Shaping a minibinder against a bacterial VOC domain-containing protein

A phenylalanine on a short helix marks this site on the target, a bacterial VOC domain-containing protein. Around it lie loops and strands bearing more aromatic side chains. Nothing here is measured: every structure and outcome is a prediction.

Target sequence: MLASEAASDLAILNGTLHHIGVATPNALLDSKEWQLTFGLTAVSDIIYDPIPKVRVLFLSDGRKNGTLIELVEPASEDSPAGAFLNTKNRFYHVCYEVDDLERALRHVRAQGTLVLEQPMTAVAYAGRRIAWCCTRAGNFVELLERGVPHRASADPGPLVP

Starting binder, 89 residues: MTFKERLKELEKEFAGVEYTEQVKYAIAQGEVLAWQKERNVAYYEEEIKNGSGKERKELKKEFKEVKKAFNKQLNRIIGFARDEILANQ

The two are predicted to dock like this:
């Protein structure tokens, strides 16, 4: 069944832009240039992700819930992010936050988007799940499972990131 | 033939030609896709090895379809690169 029958008004995706990924040979150094030039500031520590072998750093313009810049530094010669260091254009992916990752994947697959890997937890997002996609036009899109809202309760149990 | 091997053939075919930025970017996309394809191959080979009977048969069908989808995109990238290089001669 096509998702359009259940949610043709885009409710399936309910996607918001989380970040734009930019490859860089040195995330800390590049972050200073972004700060000096455009006023963006780091809102994370350097985070190492051992699967693509990258160090990442998130920059913000200070807006609550604004789209971030993710600086992606290859941490080894065999990191796939290193491929973009051979180009002048280092912008190589966008990340969409979605409510329901599996449902979003079924929808984008039905639209002809190649799903590059099954959902998996990601170090950079406190264990929230991600999946990578490649559109028919060749654009990389990361889908990030939106965190479950923590609800205030009479028994405020542990908050999960 | 792997994507890396196809790139080497492209470099030999167009020895001495400076690639445009569009070609360089497409090649970078292909390198990421090839990396993802290898991860998918490893995943399916392990799952098929550990599966049995009907489950294994379904996984083999999925694996074939996944490989076909990756190869389609990688072929498009090589084709685009070749066409773009020729158009700029």
């Amino acid at each position: 069944m096509l998702a359009s029958e259940a949610a043709s008004d885009l409710a399936i995706l309910n996607g918001t832009l989380h970040h734009i990924g930019v490859a860089t040979p040195n995330a800390l150094l590049d972050s200073k240039e972004w700060q000096l030039t455009f006023g963006l500031t780091a809102v994370s520590d350097i985070i190492y992700d051992p699967i693509p072998k990258v160090r990442v750093l998130f920059l913000s313009d200070g807006r609550k819930n604004g789209t971030l810049i993710e600086l992606v530094e290859p941490a080894s010669e065999d990191s796939p992010a290193g491929a973009f260091l051979n180009t002048k254009n280092r912008f190589y992916h966008v990340c969409y936050e979605v409510d329901d990752l599996e449902r979003a994947l079924r929808h984008v697959r039905a639209q002809g988007t190649l799903v590059l890997e099954q959902p998996m937890t990601a170090v950079a997002y406190a264990g929230r799940r991600i999946a990578w996609c490649c559109t028919r036009a060749g654009n990389f899109v990361e889908l990030l499972e939106r965190g479950v809202p923590h609800r205030a309760s009479a028994d405020p149990g542990p908050l999960v990131p | 033939m792997t994507f890396k091997e196809r790139l080497k053939e492209l470099e030999k075919e167009f020895a001495g030609v400076e690639y445009t930025e569009q070609v360089k970017y497409a090649i970078a996309q292909g390198e990421v896709l090839a990396w993802q394809k290898e991860r998918n191959v490893a995943y399916y080979e392990e799952e098929i090895k550990n599966g049995s009977g009907k489950e294994r048969k379904e996984l083999k069908k999925e694996f074939k379809e996944v490989k076909k989808a990756f190869n389609k995109q990688l072929n498009r990238i090589i084709g685009f690169a070749r066409d773009e290089i020729l158009a700029n001669q």

The binder lays its second helix across target F84 and F140, while its third helix reaches target L114 and T135. Each design makes replacements in the template, the best binder so far, which is initially the starting sequence.

Is a design with Y to N at position 25 and Q to M at position 29 worse at binding than the template? Yes, it is predicted to be far worse. Binder Y25 rests on target F84 and N89 and hydrogen-bonds to the F91 backbone, whereas the short asparagine only grazes the surface. Methionine keeps contact with target F84 but loses F140 and glutamine's hydrogen bond to the G138 backbone. Either loss could matter.

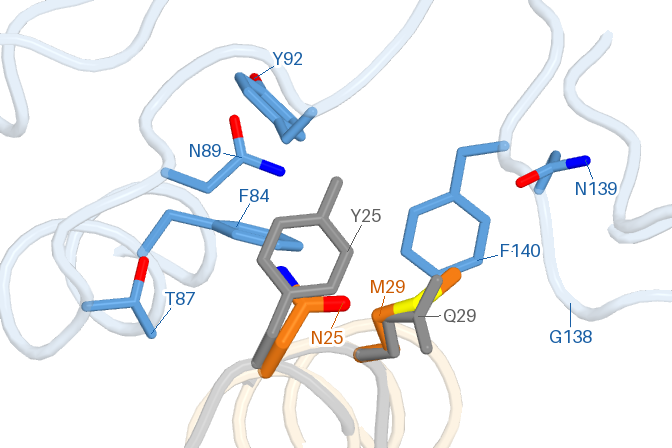
Y to N at 25 and Q to M at 29 near target F84, N89, G138 and F140, with old side chains gray, new ones orange and target residues blue. Each close-up shows one of several predicted models, with close polar atoms joined by dashes; the text counts only contacts that most of the models share.

How do A to V at position 28 and R to E at position 76 affect the binder? It probably underperforms the template by a wide margin. Valine adds target T87 to alanine's contacts with A83 and F84, but binder Q29 leaves F84 and binder E31 leaves A83, suggesting that extra bulk displaces its neighbors. On the third helix, glutamate gives up arginine's faint contact with the target loop around R136.

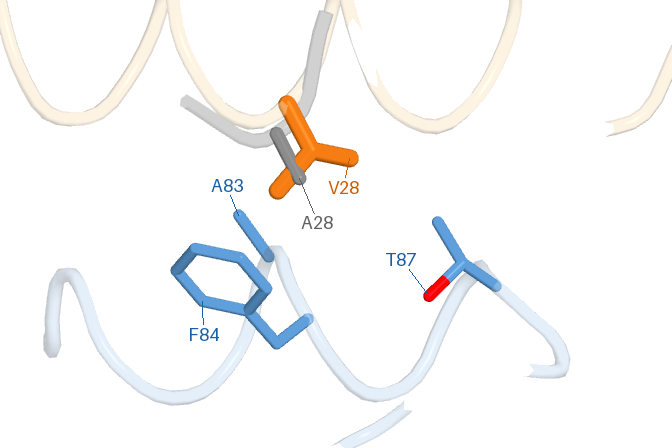
A to V at 28 beside target A83, F84 and T87.

Can a design with Q to W at position 36 and G to N at position 79 out-bind the template? Yes, by a large predicted margin, and it becomes the template. Glutamine lies against target L116, while the broad tryptophan ring also covers E117 and W132. Position 79 makes no lasting contact either way, so tryptophan is the likelier cause, though it is not tested alone. The gain comes despite losses that include binder R39's salt bridge to target E117.

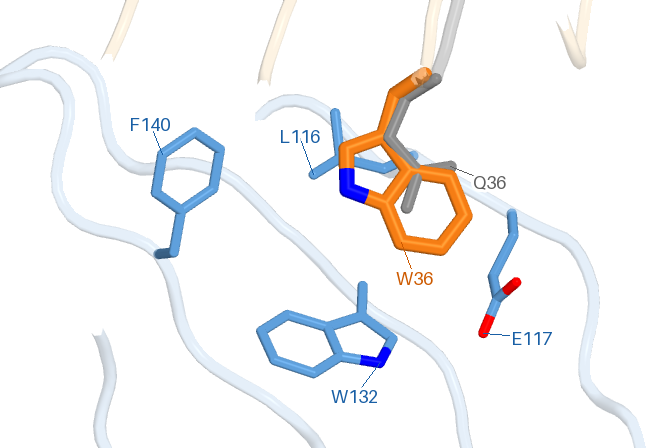
Q to W at 36 with target L116, E117 and W132.

Would K to R at position 24 and A to R at position 28 hurt binding? Yes, the pair is predicted to hurt. Position 24 loses its light touch on target N86 and T87. R28 reaches target T87, but binder E31 again leaves A83, and binder E21 loses its hydrogen bond to the target K88 backbone. Crowding at 28 is again plausible.

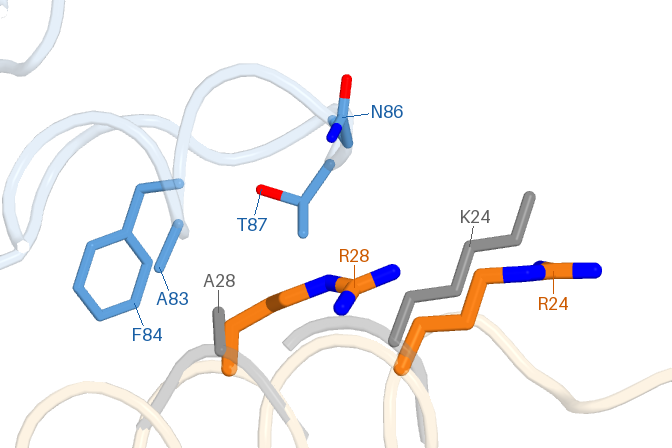
K to R at 24 and A to R at 28 near target A83, F84, N86 and T87.

Is a design with K to L at position 24 and Y to H at position 25 an improvement? No, it is computed to be on par, and the template stays. Leucine, like lysine, only brushes target N86 and T87. Histidine keeps a ring on target F84 but gives up T87, N89 and the F91 hydrogen bond, while binder Q73 regains a bond to the target T135 backbone. The ring may matter more than tyrosine's hydrogen bond.

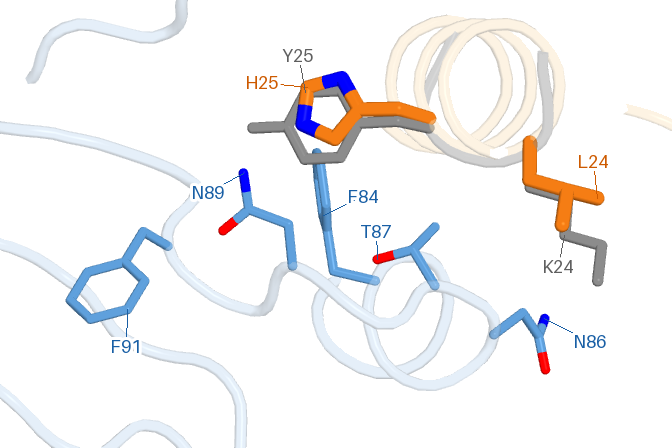
K to L at 24 and Y to H at 25 near target F84, T87, N89 and F91.

Do A to H at position 26 and E to K at position 45 reduce affinity? No, they raise predicted affinity, and this design becomes the template. Neither second-helix position holds a steady contact before or after. Elsewhere, binder Q73 bonds to the target T135 backbone and binder F80 settles on target A137. Any effect seems indirect, and the contacts do not reveal its source.

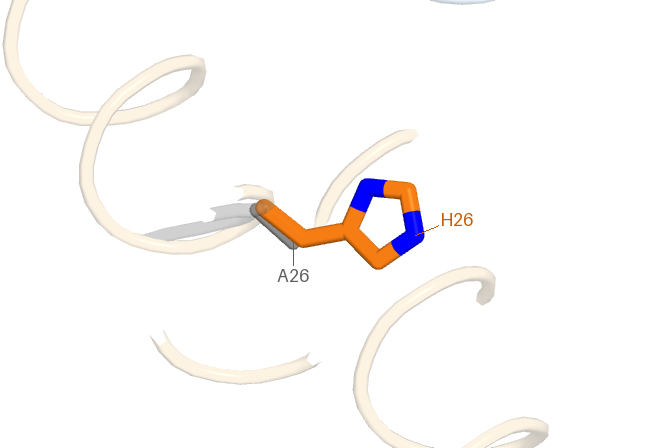
A to H at 26, with no target residue close enough to draw.

Is a design with V to L at position 32 and A to K at position 69 worse at binding? No, the predictions are comparable, so the template stays. Leucine keeps valine's hydrophobic contacts with target P80, F84 and F140 and adds Y92. Lysine, on the third helix, leans on target L114, which alanine scarcely reaches. The added contact brings no evident gain.

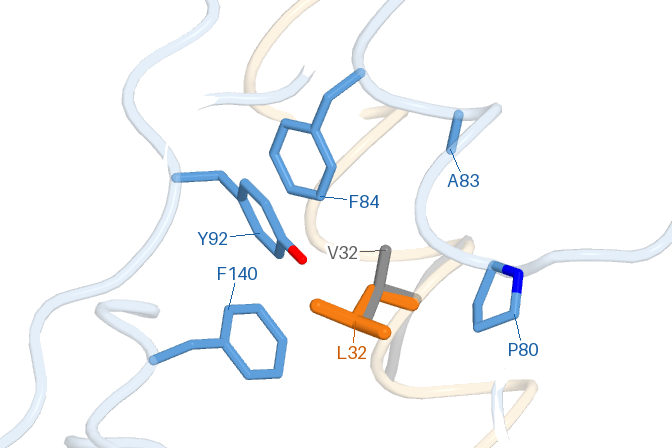
V to L at 32 among target P80, F84, Y92 and F140.

What do A to Y at position 28 and L to I at position 33 do to the binder? It probably underperforms the template. Isoleucine preserves leucine's contacts with target C134 and F140. Tyrosine trades target F84 for N86 and T87, and binder E21 and Y25 both lose their hydrogen bonds to the target backbone. This again suggests too little room at 28.

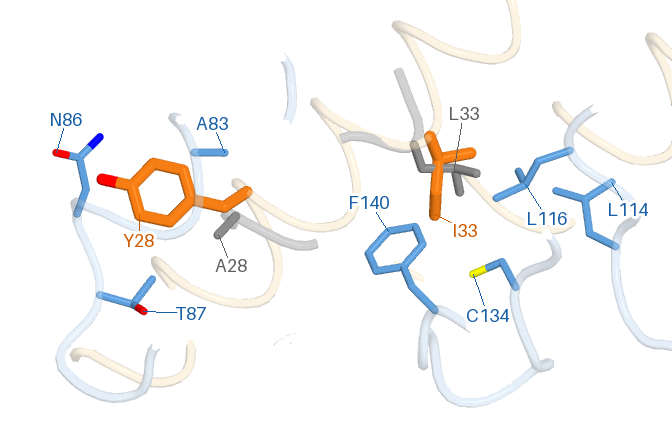
A to Y at 28 and L to I at 33 near target A83, T87, C134 and F140.

Can a design with V to I at position 32 and R to F at position 76 out-bind the template? No, it falls short in the prediction. Isoleucine meets the same target residues as valine, but phenylalanine drops the contact that binder R76 now makes with target R136. Binder L33 also leaves target C134. Although the salt bridge from binder R39 to target E117 returns, it apparently does not compensate.

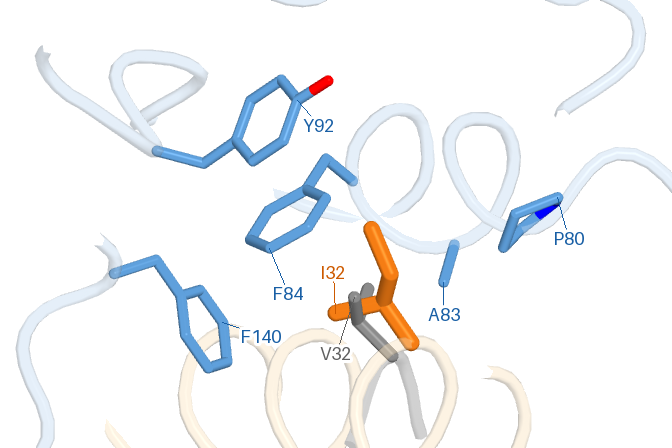
V to I at 32 among target P80, F84 and F140.

Would E to D at position 31 and R to E at position 76 hurt binding? Yes, the modelled binding is weaker. The shorter aspartate hardly reaches target A83, where glutamate rests. E76 only skims target R136 despite its opposite charge, and binder Q73 loses its hydrogen bond to that residue's backbone. Reach may count for more than charge here.

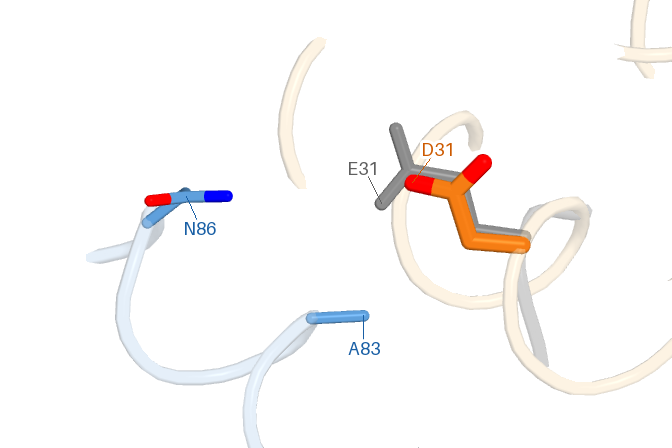
E to D at 31 beside target A83 and N86.

Is a design with V to P at position 32 and R to L at position 39 an improvement? No, it is a predicted step backward. Proline keeps valine's contacts with target P80, F84 and F140, but lacks a backbone NH and may distort the helix. Leucine loses arginine's slight contact with target I51, and binder W36 shifts from target E117 toward F140.

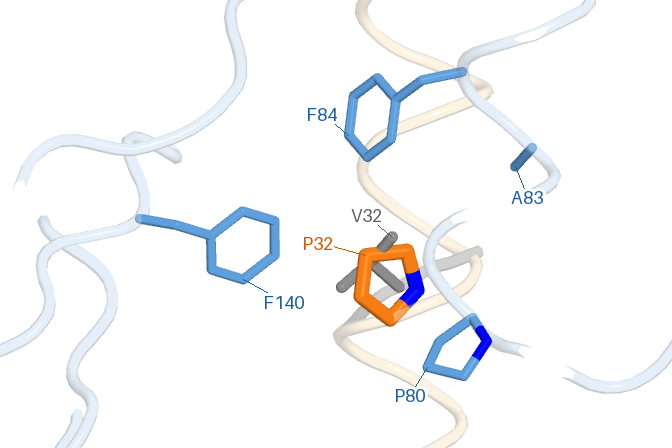
V to P at 32 among target P80, F84 and F140.

Do Q to F at position 29 and R to Q at position 39 reduce affinity? Yes, predicted affinity falls sharply. Phenylalanine gains target C134 but leaves F84, and its ring cannot supply glutamine's hydrogen bond to the G138 backbone. Binder Q73 loses several contacts too. Position 39 surrenders only its faint touch on target I51, so 29 is the stronger suspect.

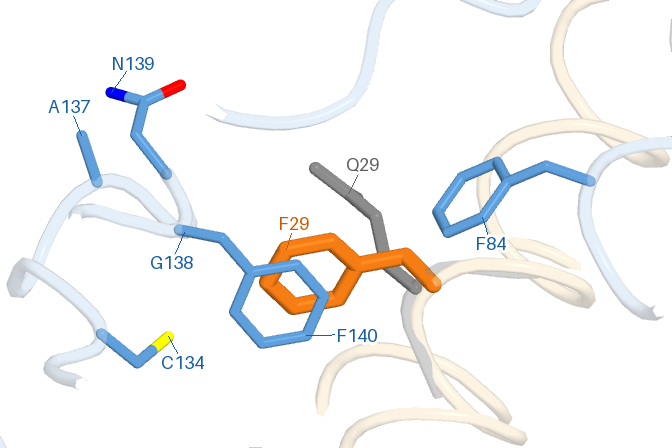
Q to F at 29 near target F84, C134, G138 and F140.

Is a design with V to Y at position 32 and Q to T at position 73 worse at binding? No, the two are expected to be comparable, and the template stays. Tyrosine extends valine's contacts to target Y92 and W132. The short threonine keeps target L114 but loses C134 and the hydrogen bonds to the T135 and R136 backbone. A gain may offset a loss, or both may matter little.

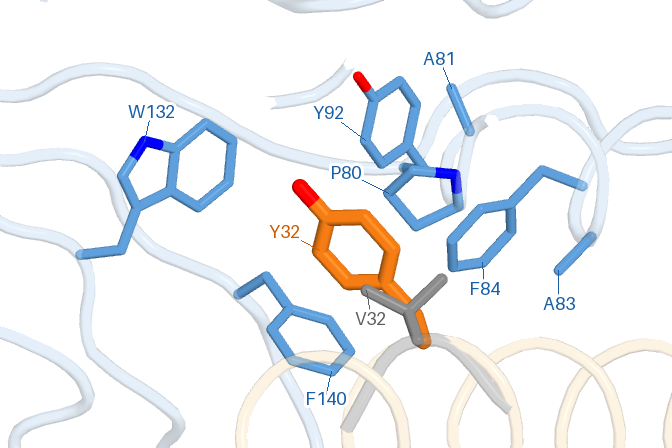
V to Y at 32 among target F84, Y92, W132 and F140.

How do Q to E at position 29 and F to N at position 80 affect the binder? It probably underperforms the template. Glutamate still lies on target F84 and F140 but loses the G138 bond, as expected if glutamine's amide donates to a backbone carbonyl. Asparagine also gives up phenylalanine's contact with target A137, so the cost may be shared.

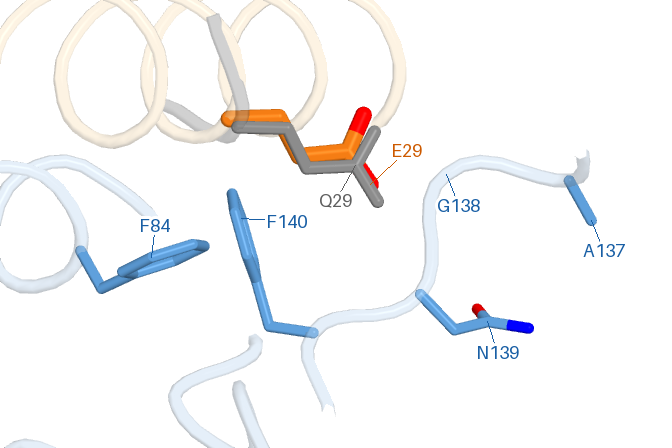
Q to E at 29 near target F84, G138 and F140.

Can a design with Y to S at position 25 and W to Q at position 36 out-bind the template? No, it is predicted to fall short. Serine only grazes target F84 and N89 and loses the F91 bond. Glutamine retains target L116 but lets go of E117 and W132. Both replacements remove a ring, and the lost coverage probably explains the decline.

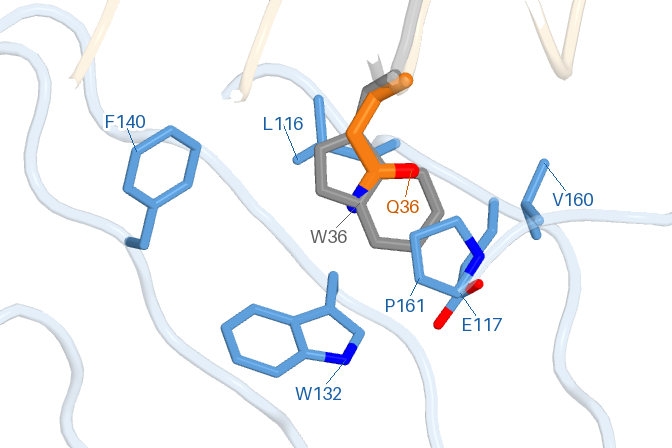
W to Q at 36 near target L116, E117 and W132.

Would A to V at position 28 and W to V at position 36 hurt binding? Yes, they are predicted to hurt. V28 again adds target T87 while binder Q29 and E31 slip off target F84 and A83. V36 keeps only target L116 among tryptophan's partners, suggesting that hydrophobicity without reach is not enough.

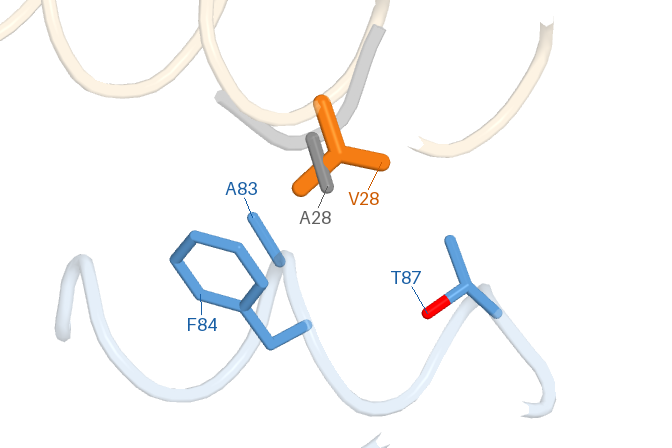
A to V at 28 next to target A83, F84 and T87.

Is a design with L to R at position 33 and N to S at position 40 an improvement? No, it is a large predicted step backward. Arginine leaves target C134, stays on F140 and bonds to the G138 backbone, while binder Q29 loses its own bond there. A charge probably suits this hydrophobic patch poorly. Serine also loses asparagine's hydrogen bond to the target L116 backbone.

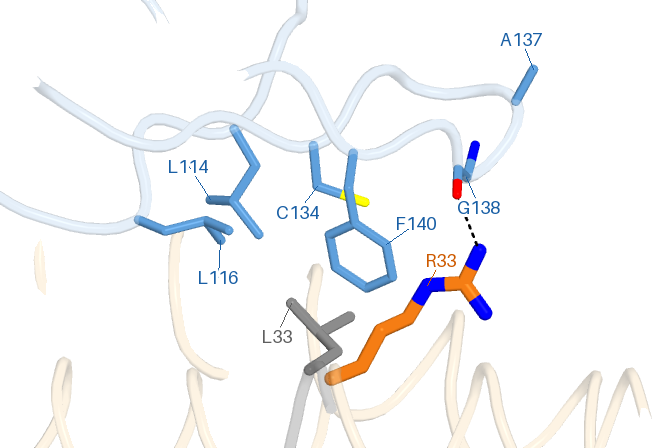
L to R at 33 near target C134, G138 and F140.

The best design overall carries Q to W at 36, G to N at 79, A to H at 26 and E to K at 45. It is predicted to bind far better than the start, with a confidently modelled interface.

Final binder: MTFKERLKELEKEFAGVEYTEQVKYHIAQGEVLAWWKERNVAYYKEEIKNGSGKERKELKKEFKEVKKAFNKQLNRIINFARDEILANQ

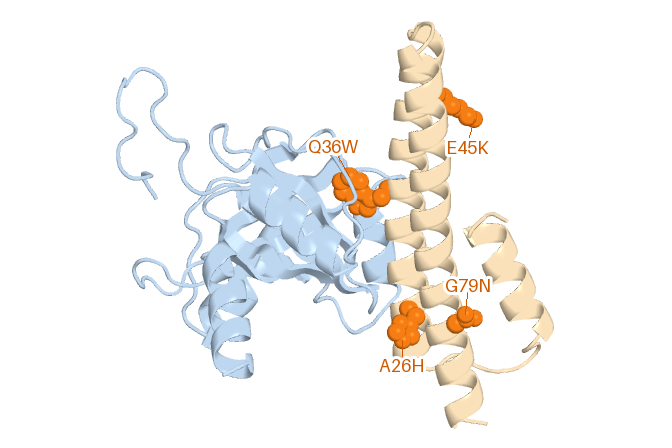
The final complex, with the target pale blue, the binder pale orange and side chains that differ from the start as orange spheres.

Because replacements come in pairs, what this target wants at any one position is an inference. The predictions favor a second helix with a ring at 25 against target F84, a small alanine at 28, and glutamine at 29 to bond with the target G138 backbone. They favor hydrophobic side chains at 32 and 33 over target F140, with valine, leucine or tyrosine tolerated at 32, and tryptophan at 36 spanning target L116, E117 and W132. Around this core, they support keeping binder E21, E31, W35 and N40, and on the third helix R76 and F80 against target R136 and A137. They disfavor bulk at 28, loss of the amide at 29, proline at 32, charge at 33 and smaller, ringless side chains at 25 or 36.